# An antibody Fv against a bacterial cysteine-rich CPCC domain-containing protein

Target sequence: MMQEKESRLPCPCCESLTIGVRDDYEICPVCGWEDDPVQSDDPTFAGGANQSSLNEARKHWQTTRTKVH

Starting Fv, with heavy (H:) and light (L:) chains each numbered sequentially and target residues left unprefixed: VH: EVQLVESGGGLVQPGGSLRLSCAASGFTEPINNIHWVRQAPGKGLEWVAVIYASLGTTAYADSVKGRFTISADTSKNTAYLQMNSLRAEDTAVYYCARLVLDDLILEYYWGQGTLVTVSS VL: DIQMTQSPSSLSASVGDRVTITCRASQDIRDYLAWYQQKPGKAPKLLIYSADNLQSGVPSRFSGSGSGTDFTLTISSLQPEDFATYYCQQNKRRIQTFGQGTKVEIK

In silico complex, binder last:
Amino acid sequence: MMQEKESRLPCPCCESLTIGVRDDYEICPVCGWEDDPVQSDDPTFAGGANQSSLNEARKHWQTTRTKVH
Amino acid sequence: EVQLVESGGGLVQPGGSLRLSCAASGFTEPINNIHWVRQAPGKGLEWVAVIYASLGTTAYADSVKGRFTISADTSKNTAYLQMNSLRAEDTAVYYCARLVLDDLILEYYWGQGTLVTVSS
Amino acid sequence: DIQMTQSPSSLSASVGDRVTITCRASQDIRDYLAWYQQKPGKAPKLLIYSADNLQSGVPSRFSGSGSGTDFTLTISSLQPEDFATYYCQQNKRRIQTFGQGTKVEIK
């Protein structure tokens, strides 16, 4: 296997390296966040492409995850 | 060992209901995305539904929308597919699948499937 | 929904042949395309993700190419164990779709 593949950008919600192009409504396959530029520019805005705001989504992600040690 | 195990398949009459389970074990993180994919005998793969447990977001194929409900219980590390108003064309092997990012490599895991037969 | 059309529906080839399977999306999916192999009685196995990334453990004779709407899976030198059905899948949207499959038979 080649060591490096084309780089992915971090998902705004879960930070997994899954986003190919920023601000193009791509859906993170790990957490399901849809990369809505309005919600990225205003992390308090709910009801865009995602019902939750980015701030709310980040909190839910953290609450449901156990950090790997 | 990392695995997904489906259960709950069986024989059911048209119009009946059945709940499938997808139990995850061996993963380092709790479930979040879980997909259901089905395959009718002798036919191709058909995507059915997804849940993203942390966001509560779901999506369904048109063929099952309104009849099937995907859910998850992260405390049990298990996803469910509640199937109502079953029809003969719902007869299939049902697989669950999960995408995980492991050491910067995307990994796709599939269960071995559970058979649902909808027949008079 | 994004429709995925595979071609051909089936093919027969000899060991050592180069096999090419194509998949066309009804709209631009960039590189959000996966290829799967499925043998009778088994779950699908991921071969290629993100159009051209070889999954861990998959032989290097498999390769993927394409972006946008037109994609290709190539097996450079067909082996007896490659008898299987192959599927493409778009995963750009929450609602995902598979191609109808291509059955590869070894002569």

Every structure and effect described here is a prediction, and no binding measurements are involved.

## The light-chain edge and the outskirts of the site

The first mutant, L:Lys92Arg, scores level with its parent, the starting design. The CDR-L3 lysine only grazes target Ile27, whereas arginine hydrogen-bonds to the backbone of Asp24 and Tyr25, and L:Arg94 gains a bond to Asn50. Exposed hydrogen bonds compete with water, which may be why these add nothing, and the lysine stays.

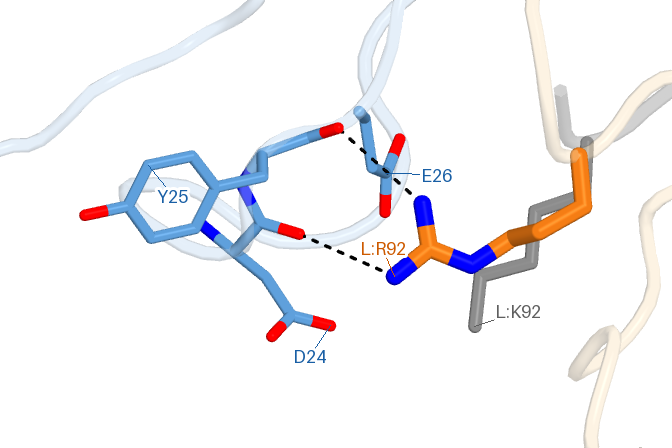
L:Lys92Arg beside Asp24, Tyr25 and Glu26, with the old side chain gray, the new one orange and target residues blue. In every panel, a dashed line is a polar contact in that particular model; a bond that most other predictions lack is treated as absent in the text.

L:Arg30Asn is computed to be unfavorable. This CDR-L1 arginine lies against Val21 and forms a salt bridge with Glu26. Asparagine hydrogen-bonds to Asp24 and Glu26 but has neither the charge nor the reach to Val21. New bonds elsewhere, including a salt bridge from L:Lys92 to Asp24, do not compensate.

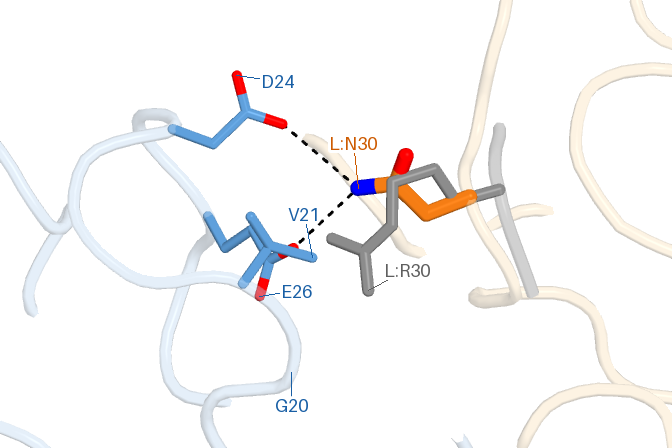
L:Arg30Asn with target Gly20, Val21, Asp24 and Glu26.

H:Ile31Val leaves the prediction essentially unchanged and is not kept. Neither side chain at this CDR-H1 position makes steady contact with the target, so trimming a methyl group has little to act on.

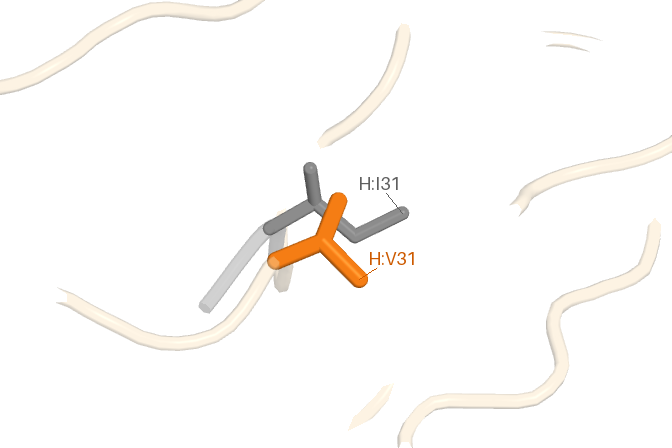
H:Ile31Val, with no target residue near enough to be drawn.

Also in CDR-H1, H:Thr28Val is computed to be neutral. Threonine brushes Val68 in the target's C-terminal tail, and the similarly shaped valine brushes Lys67 instead. The hydroxyl seems to matter little in so glancing a contact, and the parent stands.

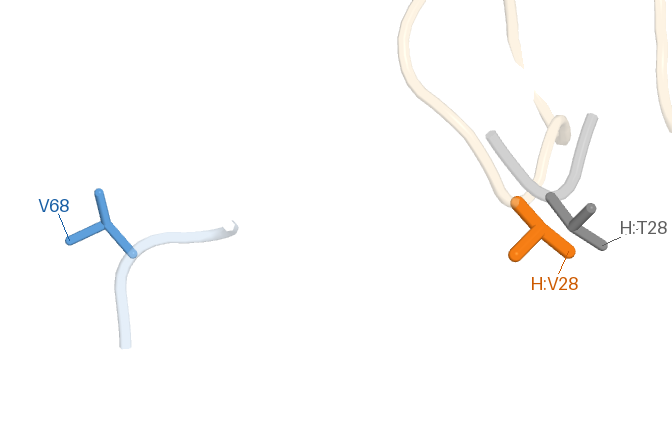
H:Thr28Val near target Val68.

L:Leu54Met scores about the same as the parent and is set aside. This exchanges one hydrophobic residue for another in CDR-L2, where neither holds a lasting contact with the target.

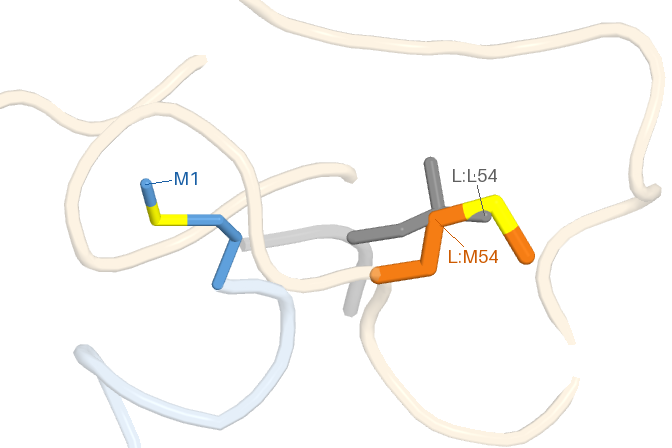
L:Leu54Met with target Met1.

L:Arg30Ala is a poorer predicted binder. Alanine gives up both the Glu26 salt bridge and the Val21 contact and makes nothing in their place. Together with the asparagine mutant, this suggests that the site wants a long, positively charged side chain.

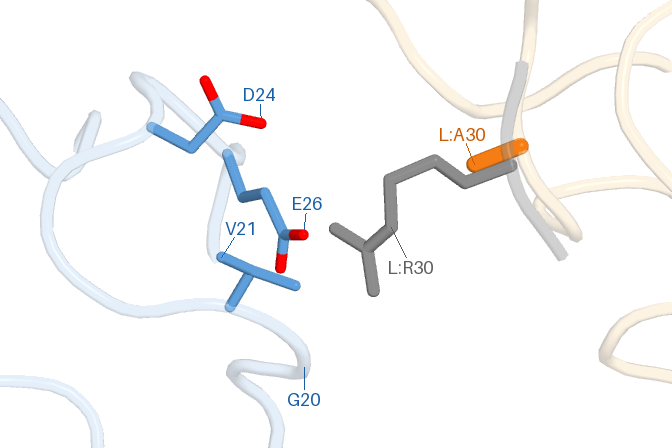
L:Arg30Ala with target Gly20, Val21, Asp24 and Glu26.

## Around the target's cysteine loop and helix

H:Tyr52Ser is expected to reduce affinity sharply. The CDR-H2 tyrosine rests on Cys31 and Gly32, where glycine's lack of a side chain lets a flat ring approach the backbone. Serine hydrogen-bonds to the Cys31 backbone but cannot cover that surface, and H:Asn33 loses its bond to the Val30 backbone. The ring probably both fills space and steadies its neighbor.

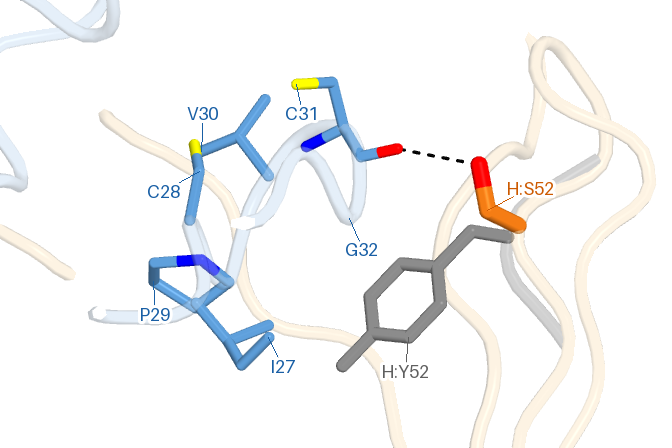
H:Tyr52Ser against the target segment from Ile27 to Gly32.

The double mutant H:Asn32Met/H:Tyr52Phe is computed to be favorable and becomes the parent. In CDR-H1, asparagine touches only Trp61, while the longer methionine extends along the target helix to Thr64 and Arg65 as well. Phenylalanine keeps the ring on Cys31 and Gly32 and adds Pro29 and Val30, and H:Ser54 gains a bond to the His60 backbone. Both substitutions spread nonpolar surface over the target, a plausible source of the gain, but neither is tested alone.

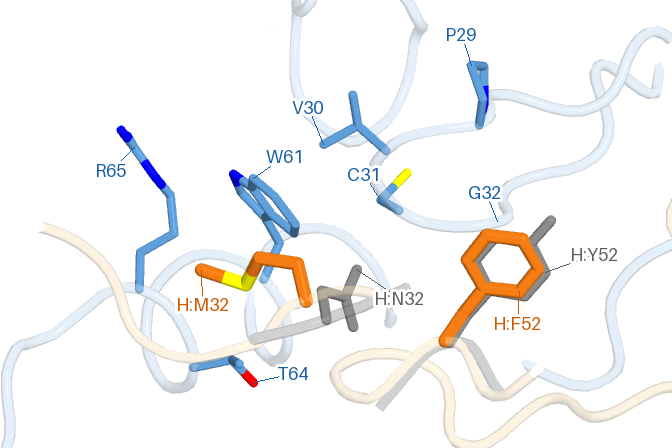
H:Tyr52Phe and H:Asn32Met with target Pro29 to Gly32, Trp61, Thr64 and Arg65.

L:Tyr32His scores below this new parent. The CDR-L1 tyrosine lies against Arg8 and Glu26 and hydrogen-bonds to both Glu26 and the Gly20 backbone. Histidine is left with only a marginal contact to Glu26, presumably because it is too short to reach the same partners.

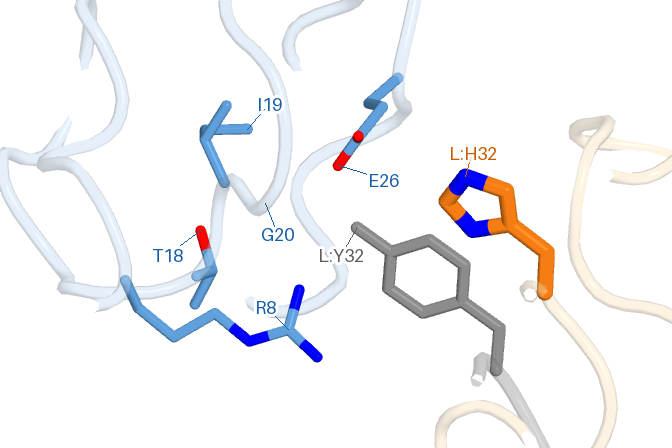
L:Tyr32His among target Arg8, Thr18, Ile19, Gly20 and Glu26.

H:Ser54Gln/L:Arg94Val is a much poorer predicted binder. In CDR-H2, the small serine hydrogen-bonds to the backbone of His60 and Trp61, while glutamine merely leans on Trp61 and Thr64. In CDR-L3, valine keeps the arginine's contact with Ile27 but loses the Glu34 salt bridge and the bond to the Gly32 backbone. H:Pro30, H:Met32 and H:Leu55 also shed contacts. With polar interactions lost at separate sites, the cost cannot be assigned to either substitution.

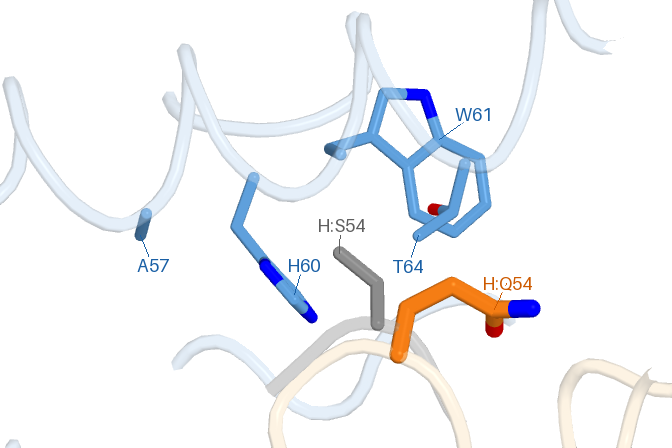
H:Ser54Gln beside target Ala57, His60, Trp61 and Thr64.

## CDR-H3 and the loops that flank it

H:Leu101Asp is expected to enhance affinity and is carried forward. The CDR-H3 leucine sits against Ser16 and Leu17. Aspartate gives up Leu17, but hydrogen-bonds to Ser16 and touches Val30. H:Leu106 now meets Thr18, and H:Ser54 rearranges its bonds to His60. The likely reading is that a short hydrogen-bond acceptor suits the spot beside Ser16 better than a hydrocarbon does, though the neighboring adjustments may contribute.

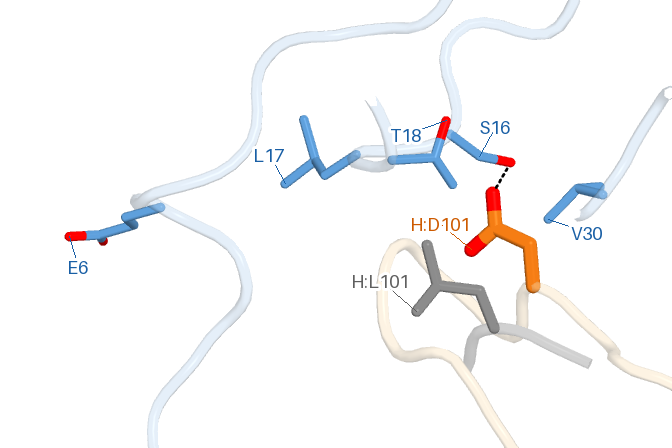
H:Leu101Asp with target Glu6, Ser16, Leu17, Thr18 and Val30.

H:Phe52Gly/L:Ser50Met scores far below the parent that now includes H:Asp101. Glycine hardly reaches the cysteine loop that phenylalanine covers, and methionine in CDR-L2 trades serine's hydrogen bond to Arg8 for looser contact with Arg8 and Thr18. The Fv shifts on the target, and H:Glu29 loses its salt bridge to Arg65. Given the earlier H:Tyr52Ser result, the missing ring is the main suspect, although the methionine may share the blame.

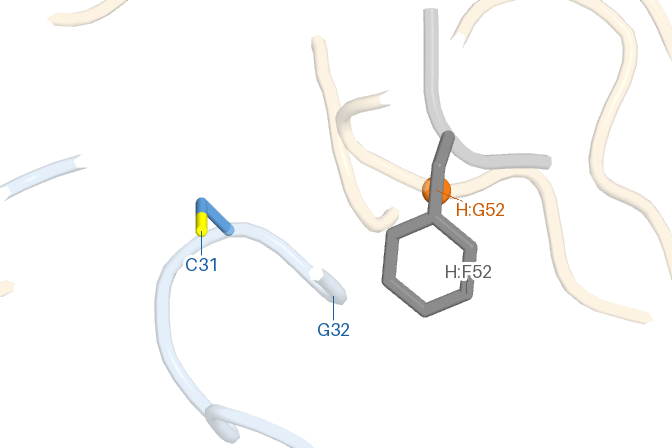
H:Phe52Gly at target Cys31 and Gly32, with the old binder superposed on the new pose.

## The charged surface facing the light chain

Tried on the current parent, L:Lys92Arg again makes no appreciable difference to the prediction and is not adopted. Lysine has no steady contact here, while arginine forms a salt bridge with Asp24, and H:Ser54 loses its bonds to His60. L:Arg30 already pairs with Asp24 in this parent, so another cation may have little to offer.

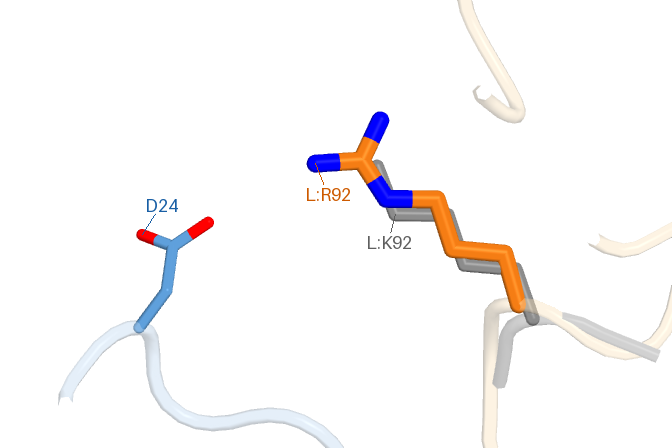
L:Lys92Arg next to target Asp24.

L:Arg30Asn is computed to be unfavorable in this background too. The arginine bridges Asp24 and Glu26 while lying against Val21, and asparagine retains only a hydrogen bond to Glu26. A neutral amide again appears to be a weak stand-in for a cation facing these carboxylates.

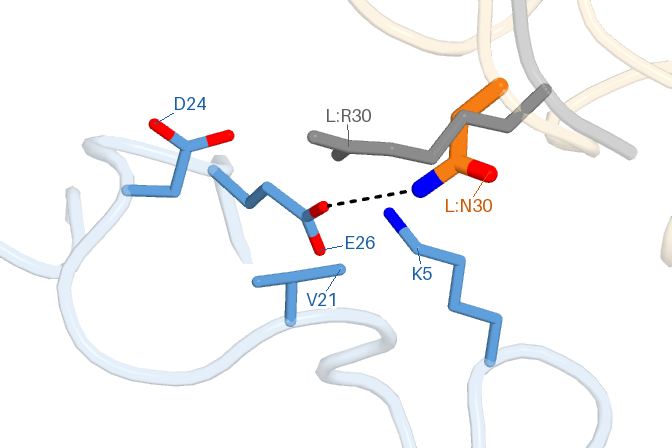
L:Arg30Asn with target Lys5, Val21, Asp24 and Glu26.

For H:Ser54Asp/L:Arg30Asp, a large drop in affinity is expected. The heavy-chain aspartate hydrogen-bonds to Thr64 in place of serine's bonds to His60 and Trp61. The light-chain aspartate replaces the salt bridges with a negative charge close to Glu26. The pose shifts, and H:Met32 loses Thr64. Repulsion fits the other results at L:30, but its share cannot be separated from the change at the helix.

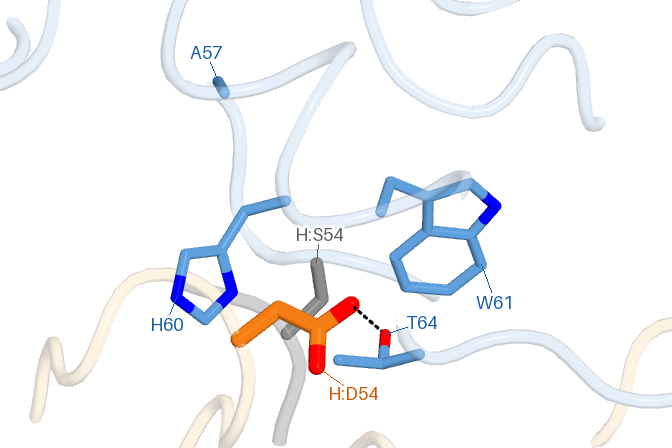
H:Ser54Asp beside target Ala57, His60, Trp61 and Thr64.

L:Asp31Arg is a poorer predicted binder than the parent. This CDR-L1 aspartate forms a salt bridge with Arg8. Arginine touches Glu6 without forming an equivalent pair, and L:Tyr32 loses its contact with Arg8. Adjacent binder positions thus seem to need opposite charges, each matched to its own target partner.

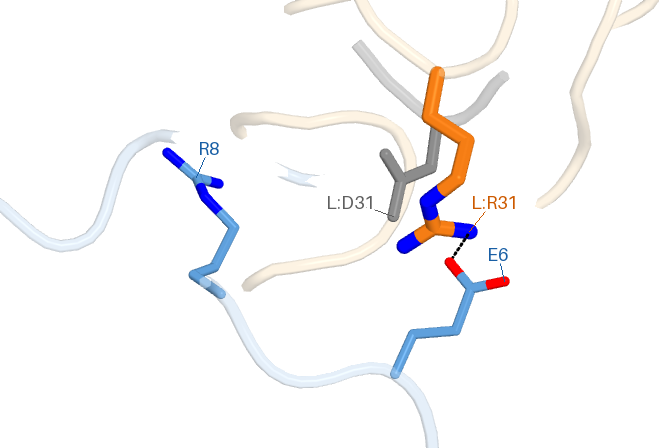
L:Asp31Arg with target Glu6 and Arg8.

## The target's tail and the Leu17 surface

H:Glu29Tyr/L:Tyr32Leu scores on a par with the parent and is not retained. In CDR-H1, tyrosine exchanges glutamate's salt bridge to Arg65 for contact along Arg65, Thr66 and Lys67, and H:Thr28 forms a backbone hydrogen bond with Val68. In CDR-L1, leucine still lies against Glu26 but loses the Arg8 contact and the tyrosine's hydrogen bonds. H:Ser54 also lets go of His60. Gains along the tail may offset a light-chain loss, or leucine may simply fit better than histidine does, and the pair cannot tell us which.

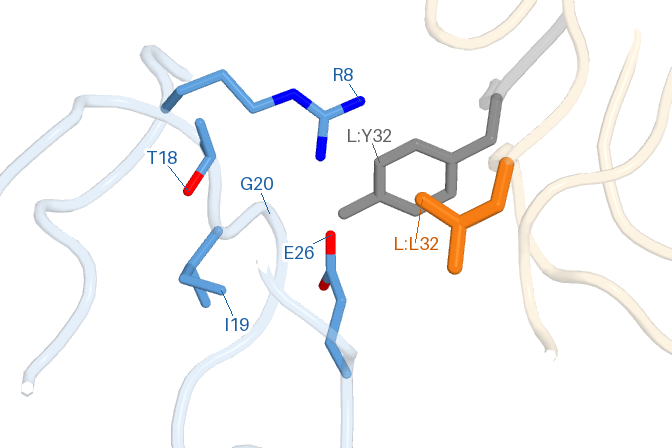
L:Tyr32Leu among target Arg8, Thr18, Ile19, Gly20 and Glu26.

H:Leu104Phe is computed to be neutral, so the leucine remains. Both side chains rest on target Leu17, and the larger ring finds no additional partner. This CDR-H3 position appears content with either hydrophobic residue.

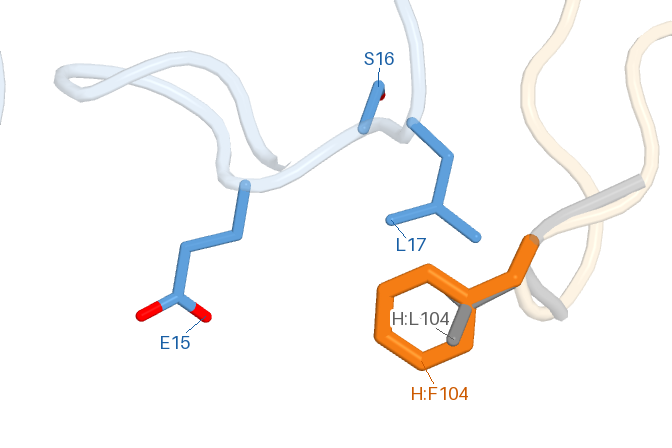
H:Leu104Phe by target Glu15, Ser16 and Leu17.

## What the target wants

The best design carries H:Asn32Met/H:Tyr52Phe/H:Leu101Asp and scores far above the start, with a confidently predicted interface.

Final sequence: VH: EVQLVESGGGLVQPGGSLRLSCAASGFTEPIMNIHWVRQAPGKGLEWVAVIFASLGTTAYADSVKGRFTISADTSKNTAYLQMNSLRAEDTAVYYCARLVDDDLILEYYWGQGTLVTVSS VL: DIQMTQSPSSLSASVGDRVTITCRASQDIRDYLAWYQQKPGKAPKLLIYSADNLQSGVPSRFSGSGSGTDFTLTISSLQPEDFATYYCQQNKRRIQTFGQGTKVEIK

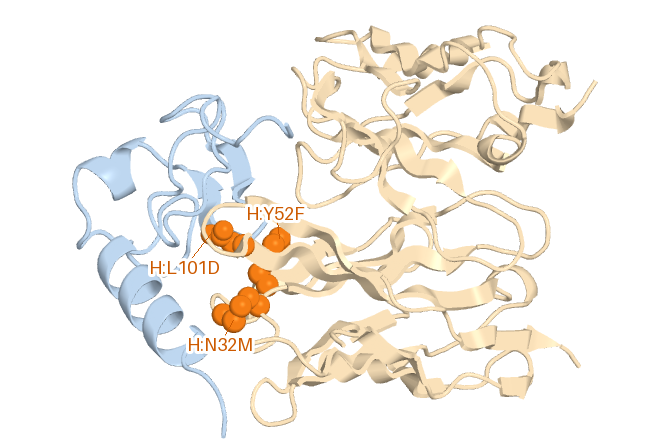
The final complex, with the target pale blue, the binder pale orange and side chains that differ from the start shown as orange spheres.

On the heavy chain, the predictions favor an aromatic ring at H:52 over the target's Pro29–Gly32 loop. Phenylalanine there does well in combination with methionine at H:32, which lies along Trp61, Thr64 and Arg65. They also favor aspartate over leucine at H:101, beside Ser16, and accept leucine or phenylalanine at H:104. H:Asn33, bonded to the cysteine loop's backbone, and H:Leu55 and H:Leu99, which supply nonpolar contact, are part of the modelled interface but are never varied.

On the light chain, the predictions favor matched charges, with arginine at L:30 for Asp24 and Glu26, and aspartate at L:31 for Arg8. Tyrosine is preferred to histidine at L:32. H:Ser54, L:Ser50 and L:Arg94 are reasonable to keep for their polar contacts, though each is replaced only within double mutants.

The changes to avoid, by these predictions, are shrinking H:52 to a small residue, removing the positive charge at L:30 and reversing the charge at L:31. Conservative swaps at the fringe, at H:28, H:31, L:54 and L:92, bring no computed benefit, even when they add a hydrogen bond or a salt bridge.